# Side-chain swaps in a nanobody against a rhodanese domain-containing protein

Target, a rhodanese domain-containing protein from Acuticoccus sediminis: MTRQVFRHIDVADALTLLDSPGIRVFDIRDKGSYDKRHVDGARHLTILDFETVIKTTARDTVVLVYCYHGFASQEYAAAFCDFGFQTVYSLDGGFEAWAQAVDQPPVRGDAGWLARGQRGAAPRHAAAG

Starting nanobody (VHH): QVQLQESGGGLVQPGGSLRLSCAASGSTSSIVIMGWYRQAPGKQRELVAAIFRGGNANYADSVKGRFTISRDNAKNTVYLQMNSLKPEDTAVYYCTAFYKLRDHRYWGQGTQVTVSS

Computed backbone of the complex, before any changes:
């Protein structure tokens, strides 16, 4: 089996990716931040749960990982690839970029991607870090 | 084919500190995650802290803010700095490594930590 390398994805492309059947989306931020607001359908993931996820998820599953700003998620994405996952993305800009894009609708009629990204969205909170 | 050797356990007073070390040897290039479990008498083994090769780490709620896991990749060694120790932290602490190619988890033989007046 050829080992894959994870891919970077920006928010605009990730909004389309979220429509993929069977996609698994993992939020690696702290549990409190996950509980307050997360990408619709995302599951909370820590290193403490990683082995279980690896053992219970098919290798052809499309995986998207995000953190606060898109840096820590790259290590998780690489780890998924190390265990044979074929299609793995890390979200550039993380939750902060996603929330900003969802909360600030296009001024001049870019409603298509906005409609796909608005399910379950809440007003963004100002937060450190 | 990984061997894990723990050290640094002992007896300490409540509020004290200890630093555990775990050196990995053998086929260490395929280790993805290293970490620490602990087991108190009569209780199930529980994960305390774990760290990726690149430094991302997670902690059990019971130790957050008191314990810090770190690693030295050049020495294939992981450390657990344990501060503000409580009697509830008394346990055998086991080093563990999660190995990418075969979904295998390796264990050390354990080191005793006792927190007592």
């Amino acid at each position: 089996m050829t080992r894959q390398v994870f891919r970077h994805i920006d928010v605009a492309d990730a909004l389309t990716l979220l429509d993929s059947p069977g996609i698994r989306v993992f939020d690696i931020r702290d549990k409190g931040s996950y509980d307050k607001r997360h990408v619709d359908g995302a599951r909370h993931l820590t290193i403490l749960d990683f082995e279980t996820v690896i053992k219970t998820t098919a290798r052809d599953t499309v995986v998207l990982v995000y953190c606060y700003h898109g840096f820590a998620s790259q290590e998780y994405a690489a780890a998924f690839c190390d265990f044979g996952f074929q299609t793995v993305y890390s979200l550039d800009g993380g939750f902060e970029a996603w929330a900003q894009a969802v909360d600030q609708p296009p001024v001049r009629g870019d409603a298509g991607w906005l409609a796909r990204g608005q399910r379950g969205a809440a007003p963004r909170h100002a937060a450190a870090g | 084919q990984v061997q894990l050797q723990e050290s640094g356990g002992g007896l300490v007073q409540p509020g004290g500190s200890l630093r555990l070390s775990c050196a990995a040897s053998g086929s260490t290039s395929s280790i993805v995650i290293m970490g620490w479990y602990r087991q108190a008498p009569g209780k199930q083994r529980e994960l305390v802290a774990a760290i990726f090769r690149g430094g991302n780490a997670n902690y059990a709620d019971s130790v957050k803010g008191r314990f810090t896991i770190s690693r030295d990749n050049a020495k294939n060694t992981v450390y657990l700095q344990m501060n503000s120790l409580k009697p509830e932290d008394t346990a055998v602490y086991y080093c563990t490594a999660f190995y990418k190619l075969r979904d295998h988890r390796y264990w050390g033989q354990g080191t005793q930590v006792t927190v007592s007046s």

The site was mostly helical. It offered the target's hydrophobic I47, L48, F50, Y76, A79 and F83, alongside acidic E51, E75 and D82 and basic K55 and R59. The starting binder met it with all three CDR loops and framework residue L47. Numbering is sequential along each chain and follows no antibody scheme.

All structures and binding effects here were model predictions, and experiments might show something different. Each variant was made from, and compared with, the incumbent, meaning the best design up to that point.

## F98L

For binding to the target, F98L was predicted to be beneficial. In CDR3, phenylalanine had rested against target E51 and F83, and leucine kept the same partners. The contacts alone did not explain the gain, though a smaller, more flexible hydrophobic side chain may have fitted more easily. This variant became the incumbent.

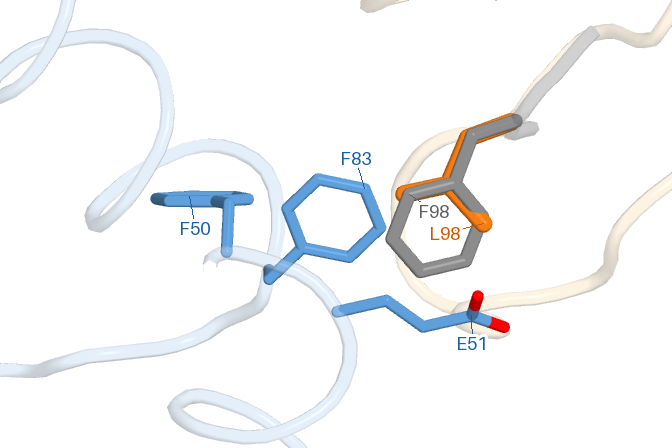
F98L beside target F50, E51 and F83, with the old side chain gray, the new one orange and target residues blue. Only one of the repeated predictions is pictured each time, with dashes for its possible hydrogen bonds; the text counts only contacts that most of the models share.

## G54T

In the G54T variant, the modelled interaction with the target was weakened. The CDR2 glycine had hydrogen-bonded to target E75 through its backbone. Threonine instead touched and bonded to E75 with its side chain. Glycine allows backbone shapes that are difficult for a branched residue, so the swap may have strained the loop. G54 stayed.

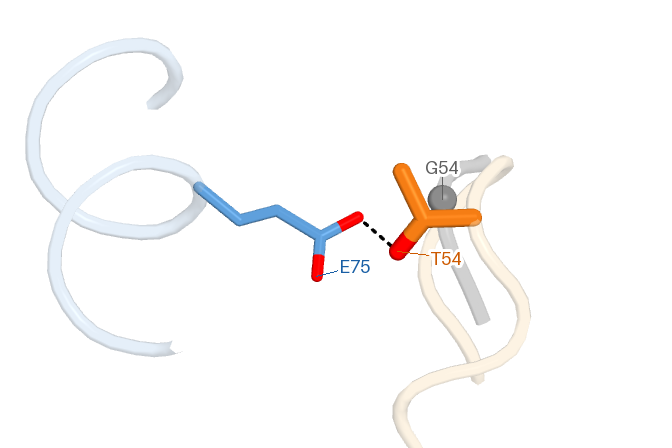
G54T beside target E75.

## L101Y

The predicted grip of the L101Y variant on the target neither tightened nor loosened. Both residues joined the CDR3 backbone to that of target D82 through a hydrogen bond, which needs no particular side chain. Tyrosine added contact with D82, while binder D103 lost its salt bridge to target R59, and these changes may have offset each other. The swap was not kept.

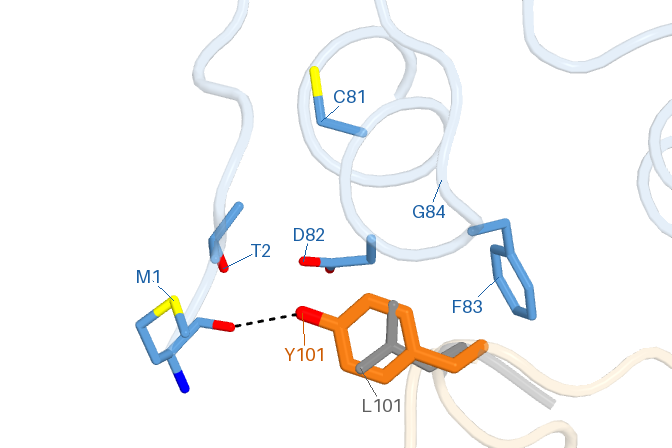
L101Y with target M1, T2, C81, D82, F83 and G84.

## A50N and Y99V

Note on A50N with Y99V: predicted binding went down sharply. In the incumbent, A50 of CDR2 lay against target I47, and Y99 of CDR3 only grazed target F83. The variant could not be placed reliably on the target, so there were no new contacts to interpret, and neither swap could be blamed alone. Both were dropped.

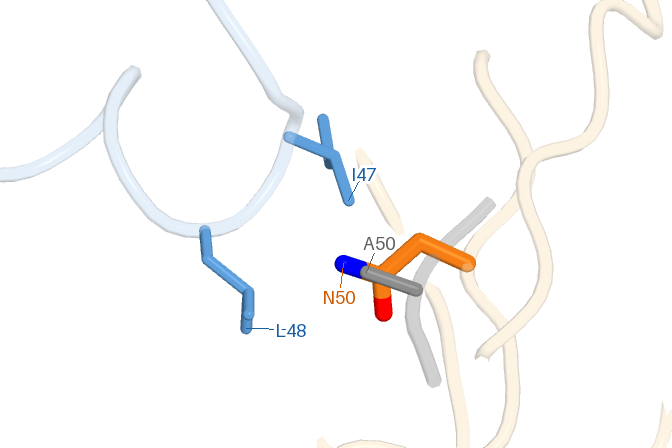
A50N near target I47 and L48.

## F52Y and R53H

In the presence of F52Y and R53H, computed binding appeared greatly diminished. In CDR2, F52 had contacted target I47, E75, Y76 and A79. Tyrosine lost Y76 and hydrogen-bonded to target D82. Histidine also bonded to D82, whereas R53 had only brushed E75.

Meanwhile, binder G54 and N56 lost their hydrogen bonds to E75, and binder V32 lost contact with A79. Together, the swaps may have drawn the loop away from its E75 anchor. The incumbent stood.

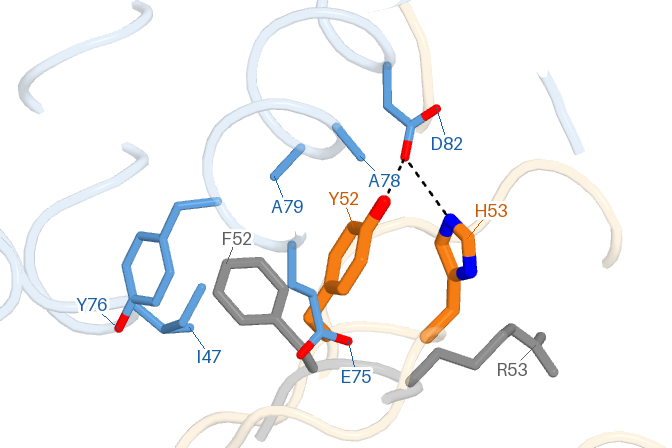
F52Y and R53H with target I47, E75, Y76, A78, A79 and D82.

## N58E

For binding to the target, N58E was predicted to be detrimental. Like asparagine, glutamate at this CDR2 position hydrogen-bonded to target Y76 and the backbone of target I47, but its packing shifted from target T46 to Y76. Binder N56 lost its hydrogen bond to target E75, although it gained other contacts and binder G55 formed a backbone bond to E75. Adding negative charge at an already acidic site may have been the cost. N58 stayed.

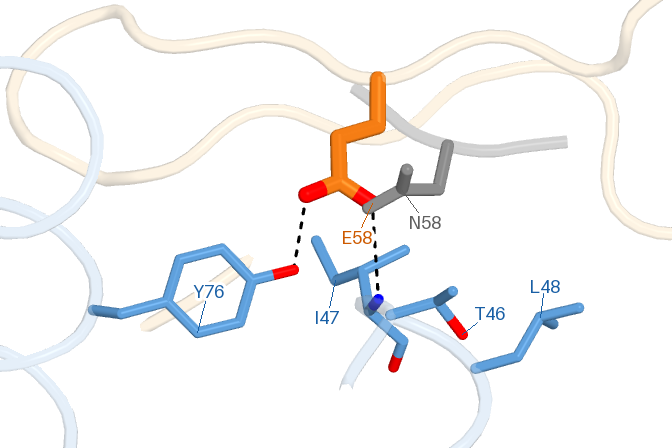
N58E beside target T46, I47, L48 and Y76.

## N56R and L98Y

In the variant with N56R and L98Y, the predicted interaction was severely weakened. N56 in CDR2 had hydrogen-bonded to target E75, and L98 in CDR3 had leaned on target E51 and F83. No trustworthy arrangement of the new complex emerged. Both replacements were larger, making crowding plausible, but their effects could not be separated. Neither was kept.

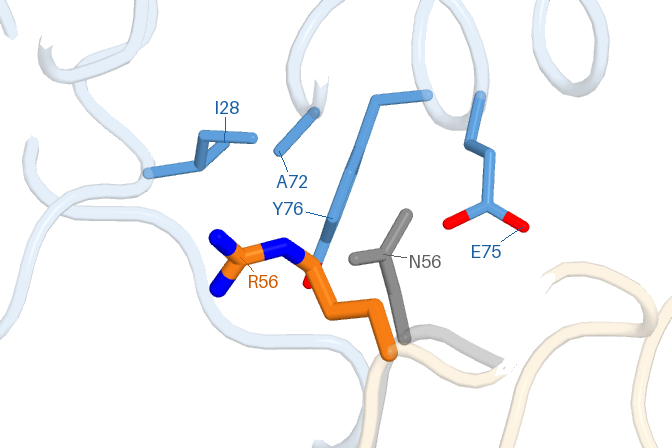
N56R near target I28, A72, E75 and Y76.

## F52L

The modelled grip of the F52L variant tightened. Leucine retained target I47, E75 and Y76 and gave up A79. Around it, binder R53 gained a backbone hydrogen bond to E75, binder N56 settled against E75, and binder I33 reached target F83. A smaller hydrophobic residue may have let CDR2 and its neighbours sit closer. The incumbent now carried F52L and F98L.

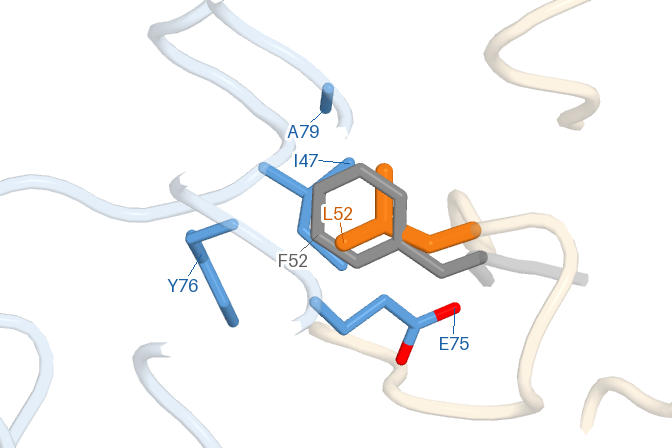
F52L among target I47, E75, Y76 and A79.

## V32L

Note on V32L: predicted binding fell steeply. The CDR1 valine had touched target A79, D82 and F83. Leucine lost D82, and the adjacent binder I33 lost F83. Since both side chains are hydrophobic, shape was the likely issue: valine is shorter and branches closer to the backbone. V32 stayed.

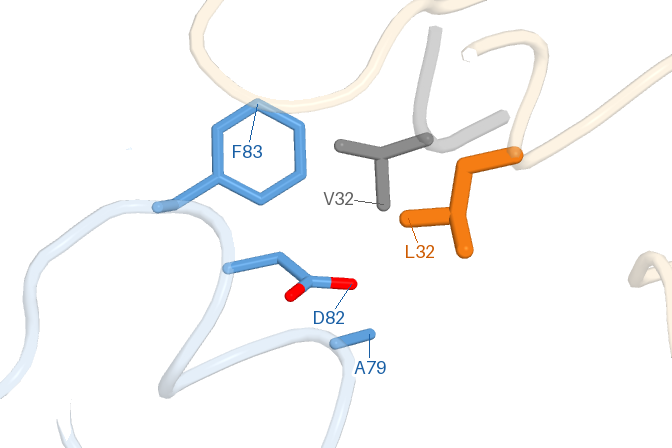
V32L beside target A79, D82 and F83.

## I33Y

In the presence of I33Y, modelled binding appeared much diminished. Isoleucine in CDR1 had spanned target I47, F50 and F83, whereas tyrosine kept only I47. Its long, rigid ring and polar tip probably could not nestle into that hydrophobic cluster. The swap was discarded.

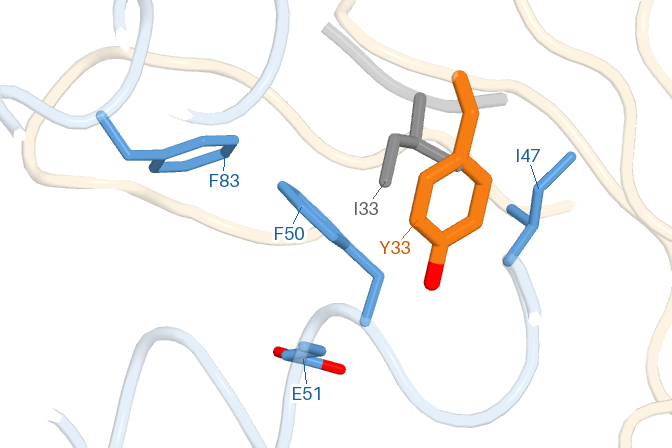
I33Y with target I47, F50, E51 and F83.

## I33L

For binding to the target, I33L was computed to be detrimental. Leucine held target I47 and F50 but lost F83. In CDR3, L101 gained a backbone hydrogen bond with target D82 and D103 came against F83, without making up the difference. The penalty was smaller than with tyrosine, suggesting that position 33 preferred an aliphatic side chain, particularly with isoleucine's branching. I33 stayed.

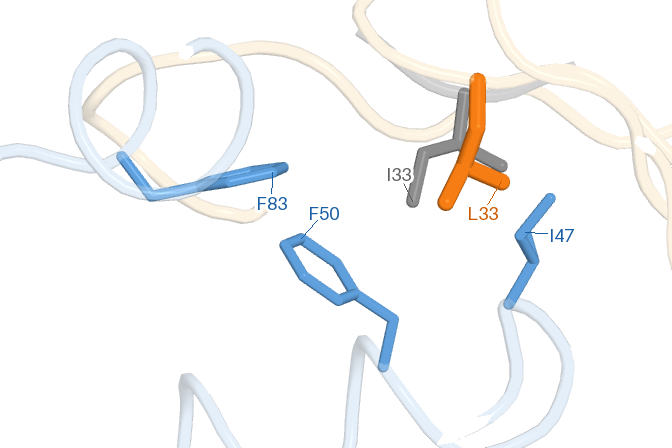
I33L beside target I47, F50 and F83.

## V32L and R53K

In the variant with V32L and R53K, the predicted interaction was greatly weakened. This time L32 kept target D82 and F83 but lost A79. At binder position 53, lysine preserved the backbone bond to target E75 but, despite its positive charge, lacked the salt bridge that arginine now made with D82. V32L alone had already been very costly, so lysine's share remained unclear. Both were dropped.

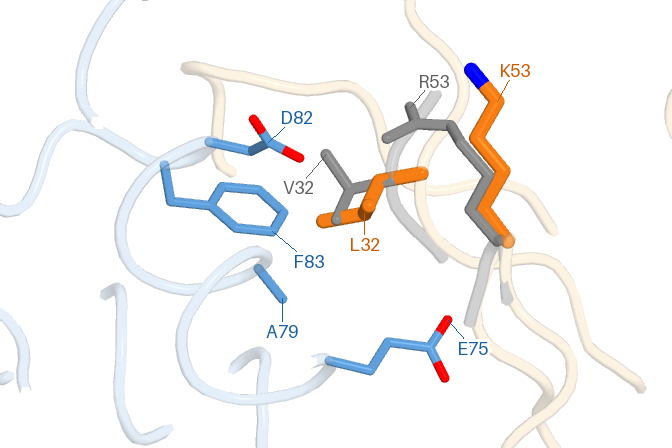
V32L and R53K with target E75, A79, D82 and F83.

## Y99G and D103T

With Y99G and D103T, the binder's predicted grip tightened. CDR3 position 99 only skimmed target F83 before and after. D103 had lain against target I54 and K55; threonine kept both, added F83 and hydrogen-bonded to target R59. Binder K100 also gained contact with F83, while binder I33 lost it.

Threonine's methyl and hydroxyl groups plausibly suited this partly hydrophobic, partly polar patch, but glycine could also have helped by freeing the loop. Neither swap was tested alone, and both entered the incumbent.

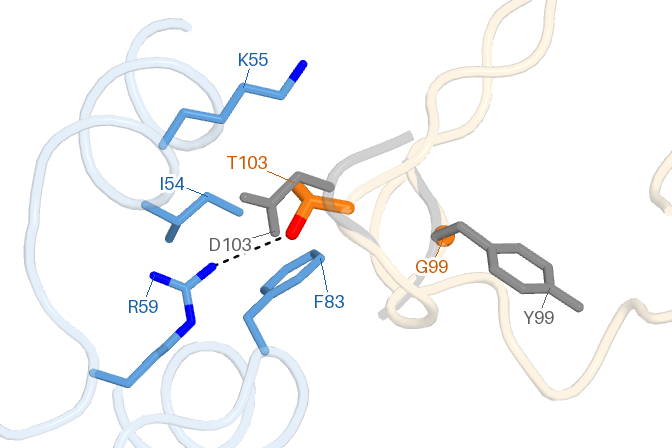
D103T and Y99G with target I54, K55, R59 and F83.

## R53L and G54N

Note on R53L with G54N: computed binding went down. Leucine found no stable partner, forfeiting arginine's salt bridge to target D82 and backbone bond to target E75. Asparagine replaced glycine's backbone bond to E75 with side-chain bonding and contact, much as threonine had. Either CDR2 change could have accounted for the loss, and binder V32 also slipped off D82. The incumbent was unchanged.

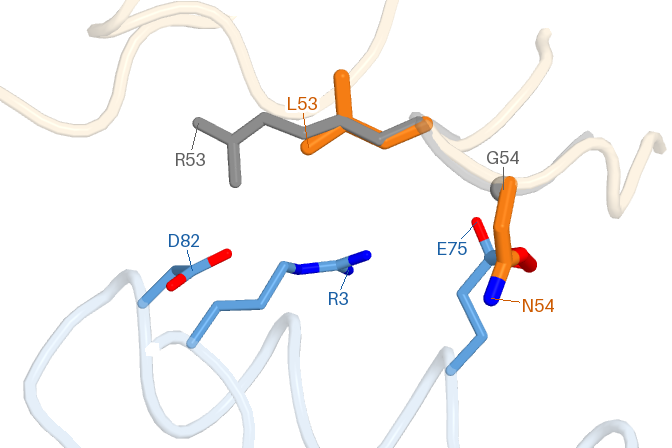
G54N and R53L with target R3, E75 and D82.

## L98N

In the presence of L98N, predicted binding appeared strongly diminished. Asparagine still touched target F83 and exchanged packing against target E51 for a hydrogen bond. Binder K100 lost F83 as binder I33 regained it. A polar amide must shed water to enter an interface, and the new bond probably repaid neither that cost nor the loss of leucine's hydrophobic surface. L98 stayed.

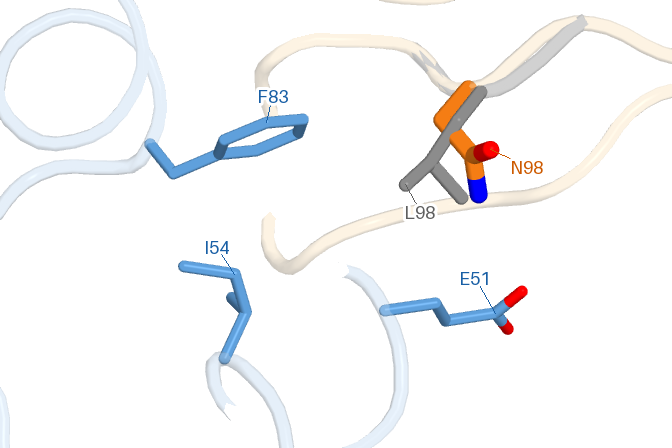
L98N beside target E51, I54 and F83.

## A50R and G99D

For binding to the target, A50R with G99D was predicted to be highly detrimental. Binder A50 had simply touched target I47. Arginine contacted target I47 and L48, hydrogen-bonded to their backbones and formed a salt bridge with target E51. Position 99 still hardly met target F83, and binder I33 regained it.

These richer contacts did not explain the result. Burying a bulky charged residue at 50, or replacing the flexible glycine at 99 with an acid, may have outweighed them. Neither swap was kept.

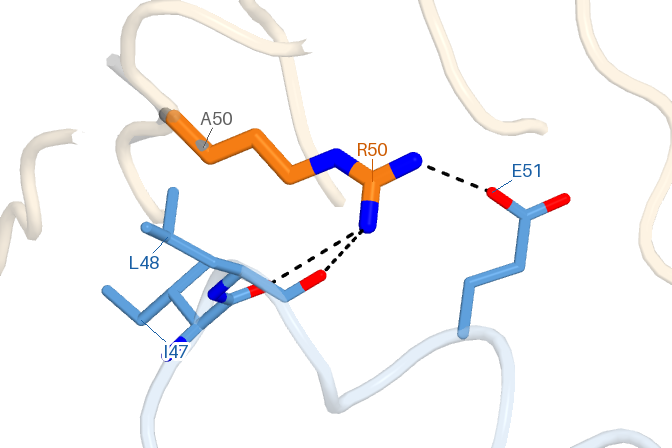
A50R beside target I47, L48 and E51.

## The final design

The best design carried F52L, F98L, Y99G and D103T. It was predicted to bind far better than the starting nanobody, and its interface was modelled with confidence.

Final sequence: QVQLQESGGGLVQPGGSLRLSCAASGSTSSIVIMGWYRQAPGKQRELVAAILRGGNANYADSVKGRFTISRDNAKNTVYLQMNSLKPEDTAVYYCTALGKLRTHRYWGQGTQVTVSS

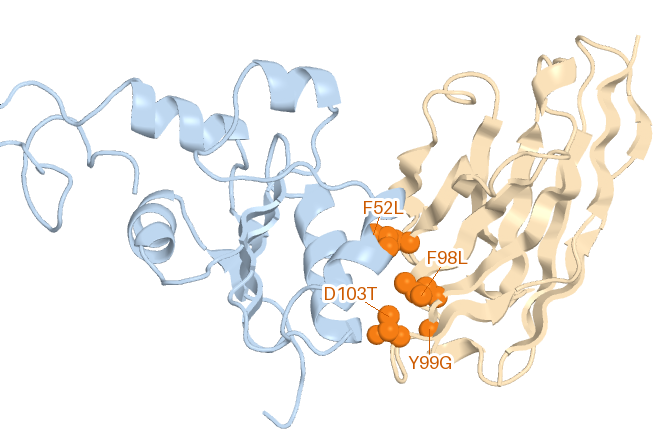
The whole final complex, with the target pale blue, the binder pale orange and side chains that differ from the start as orange spheres.

## What this target wants from a binder

The predictions favored compact aliphatic side chains over the target's hydrophobic surface around I47, F50, Y76 and F83. Binder V32, I33, L52 and L98 carried this core, with A50 and framework L47 alongside. Leucine did better than phenylalanine at 52 and 98, but worse than valine at 32 and isoleucine at 33, so shape had to be matched position by position.

Around the core, the favored design used polar partners. Binder R53, G54 and N56 hydrogen-bonded to target E75, and neutral N58 bonded to target Y76 and the I47 backbone. Binder R53 and R105 formed salt bridges with target D82 and E51, respectively. In CDR3, K100 lay against target D82 and F83, and G99 and T103 were favored as a pair, with threonine reaching target I54, K55, R59 and F83.

The predictions argued against leucine at binder position 32, tyrosine or leucine at 33, threonine at 54, glutamate at 58 and asparagine at 98. Larger residues at 50 or 56 and replacements of R53 also fared poorly, though only in paired swaps. Extra hydrogen bonds or salt bridges were no guarantee of better predicted binding; preserving the hydrophobic fit and the CDR2 backbone bonds to target E75 appeared the safer course.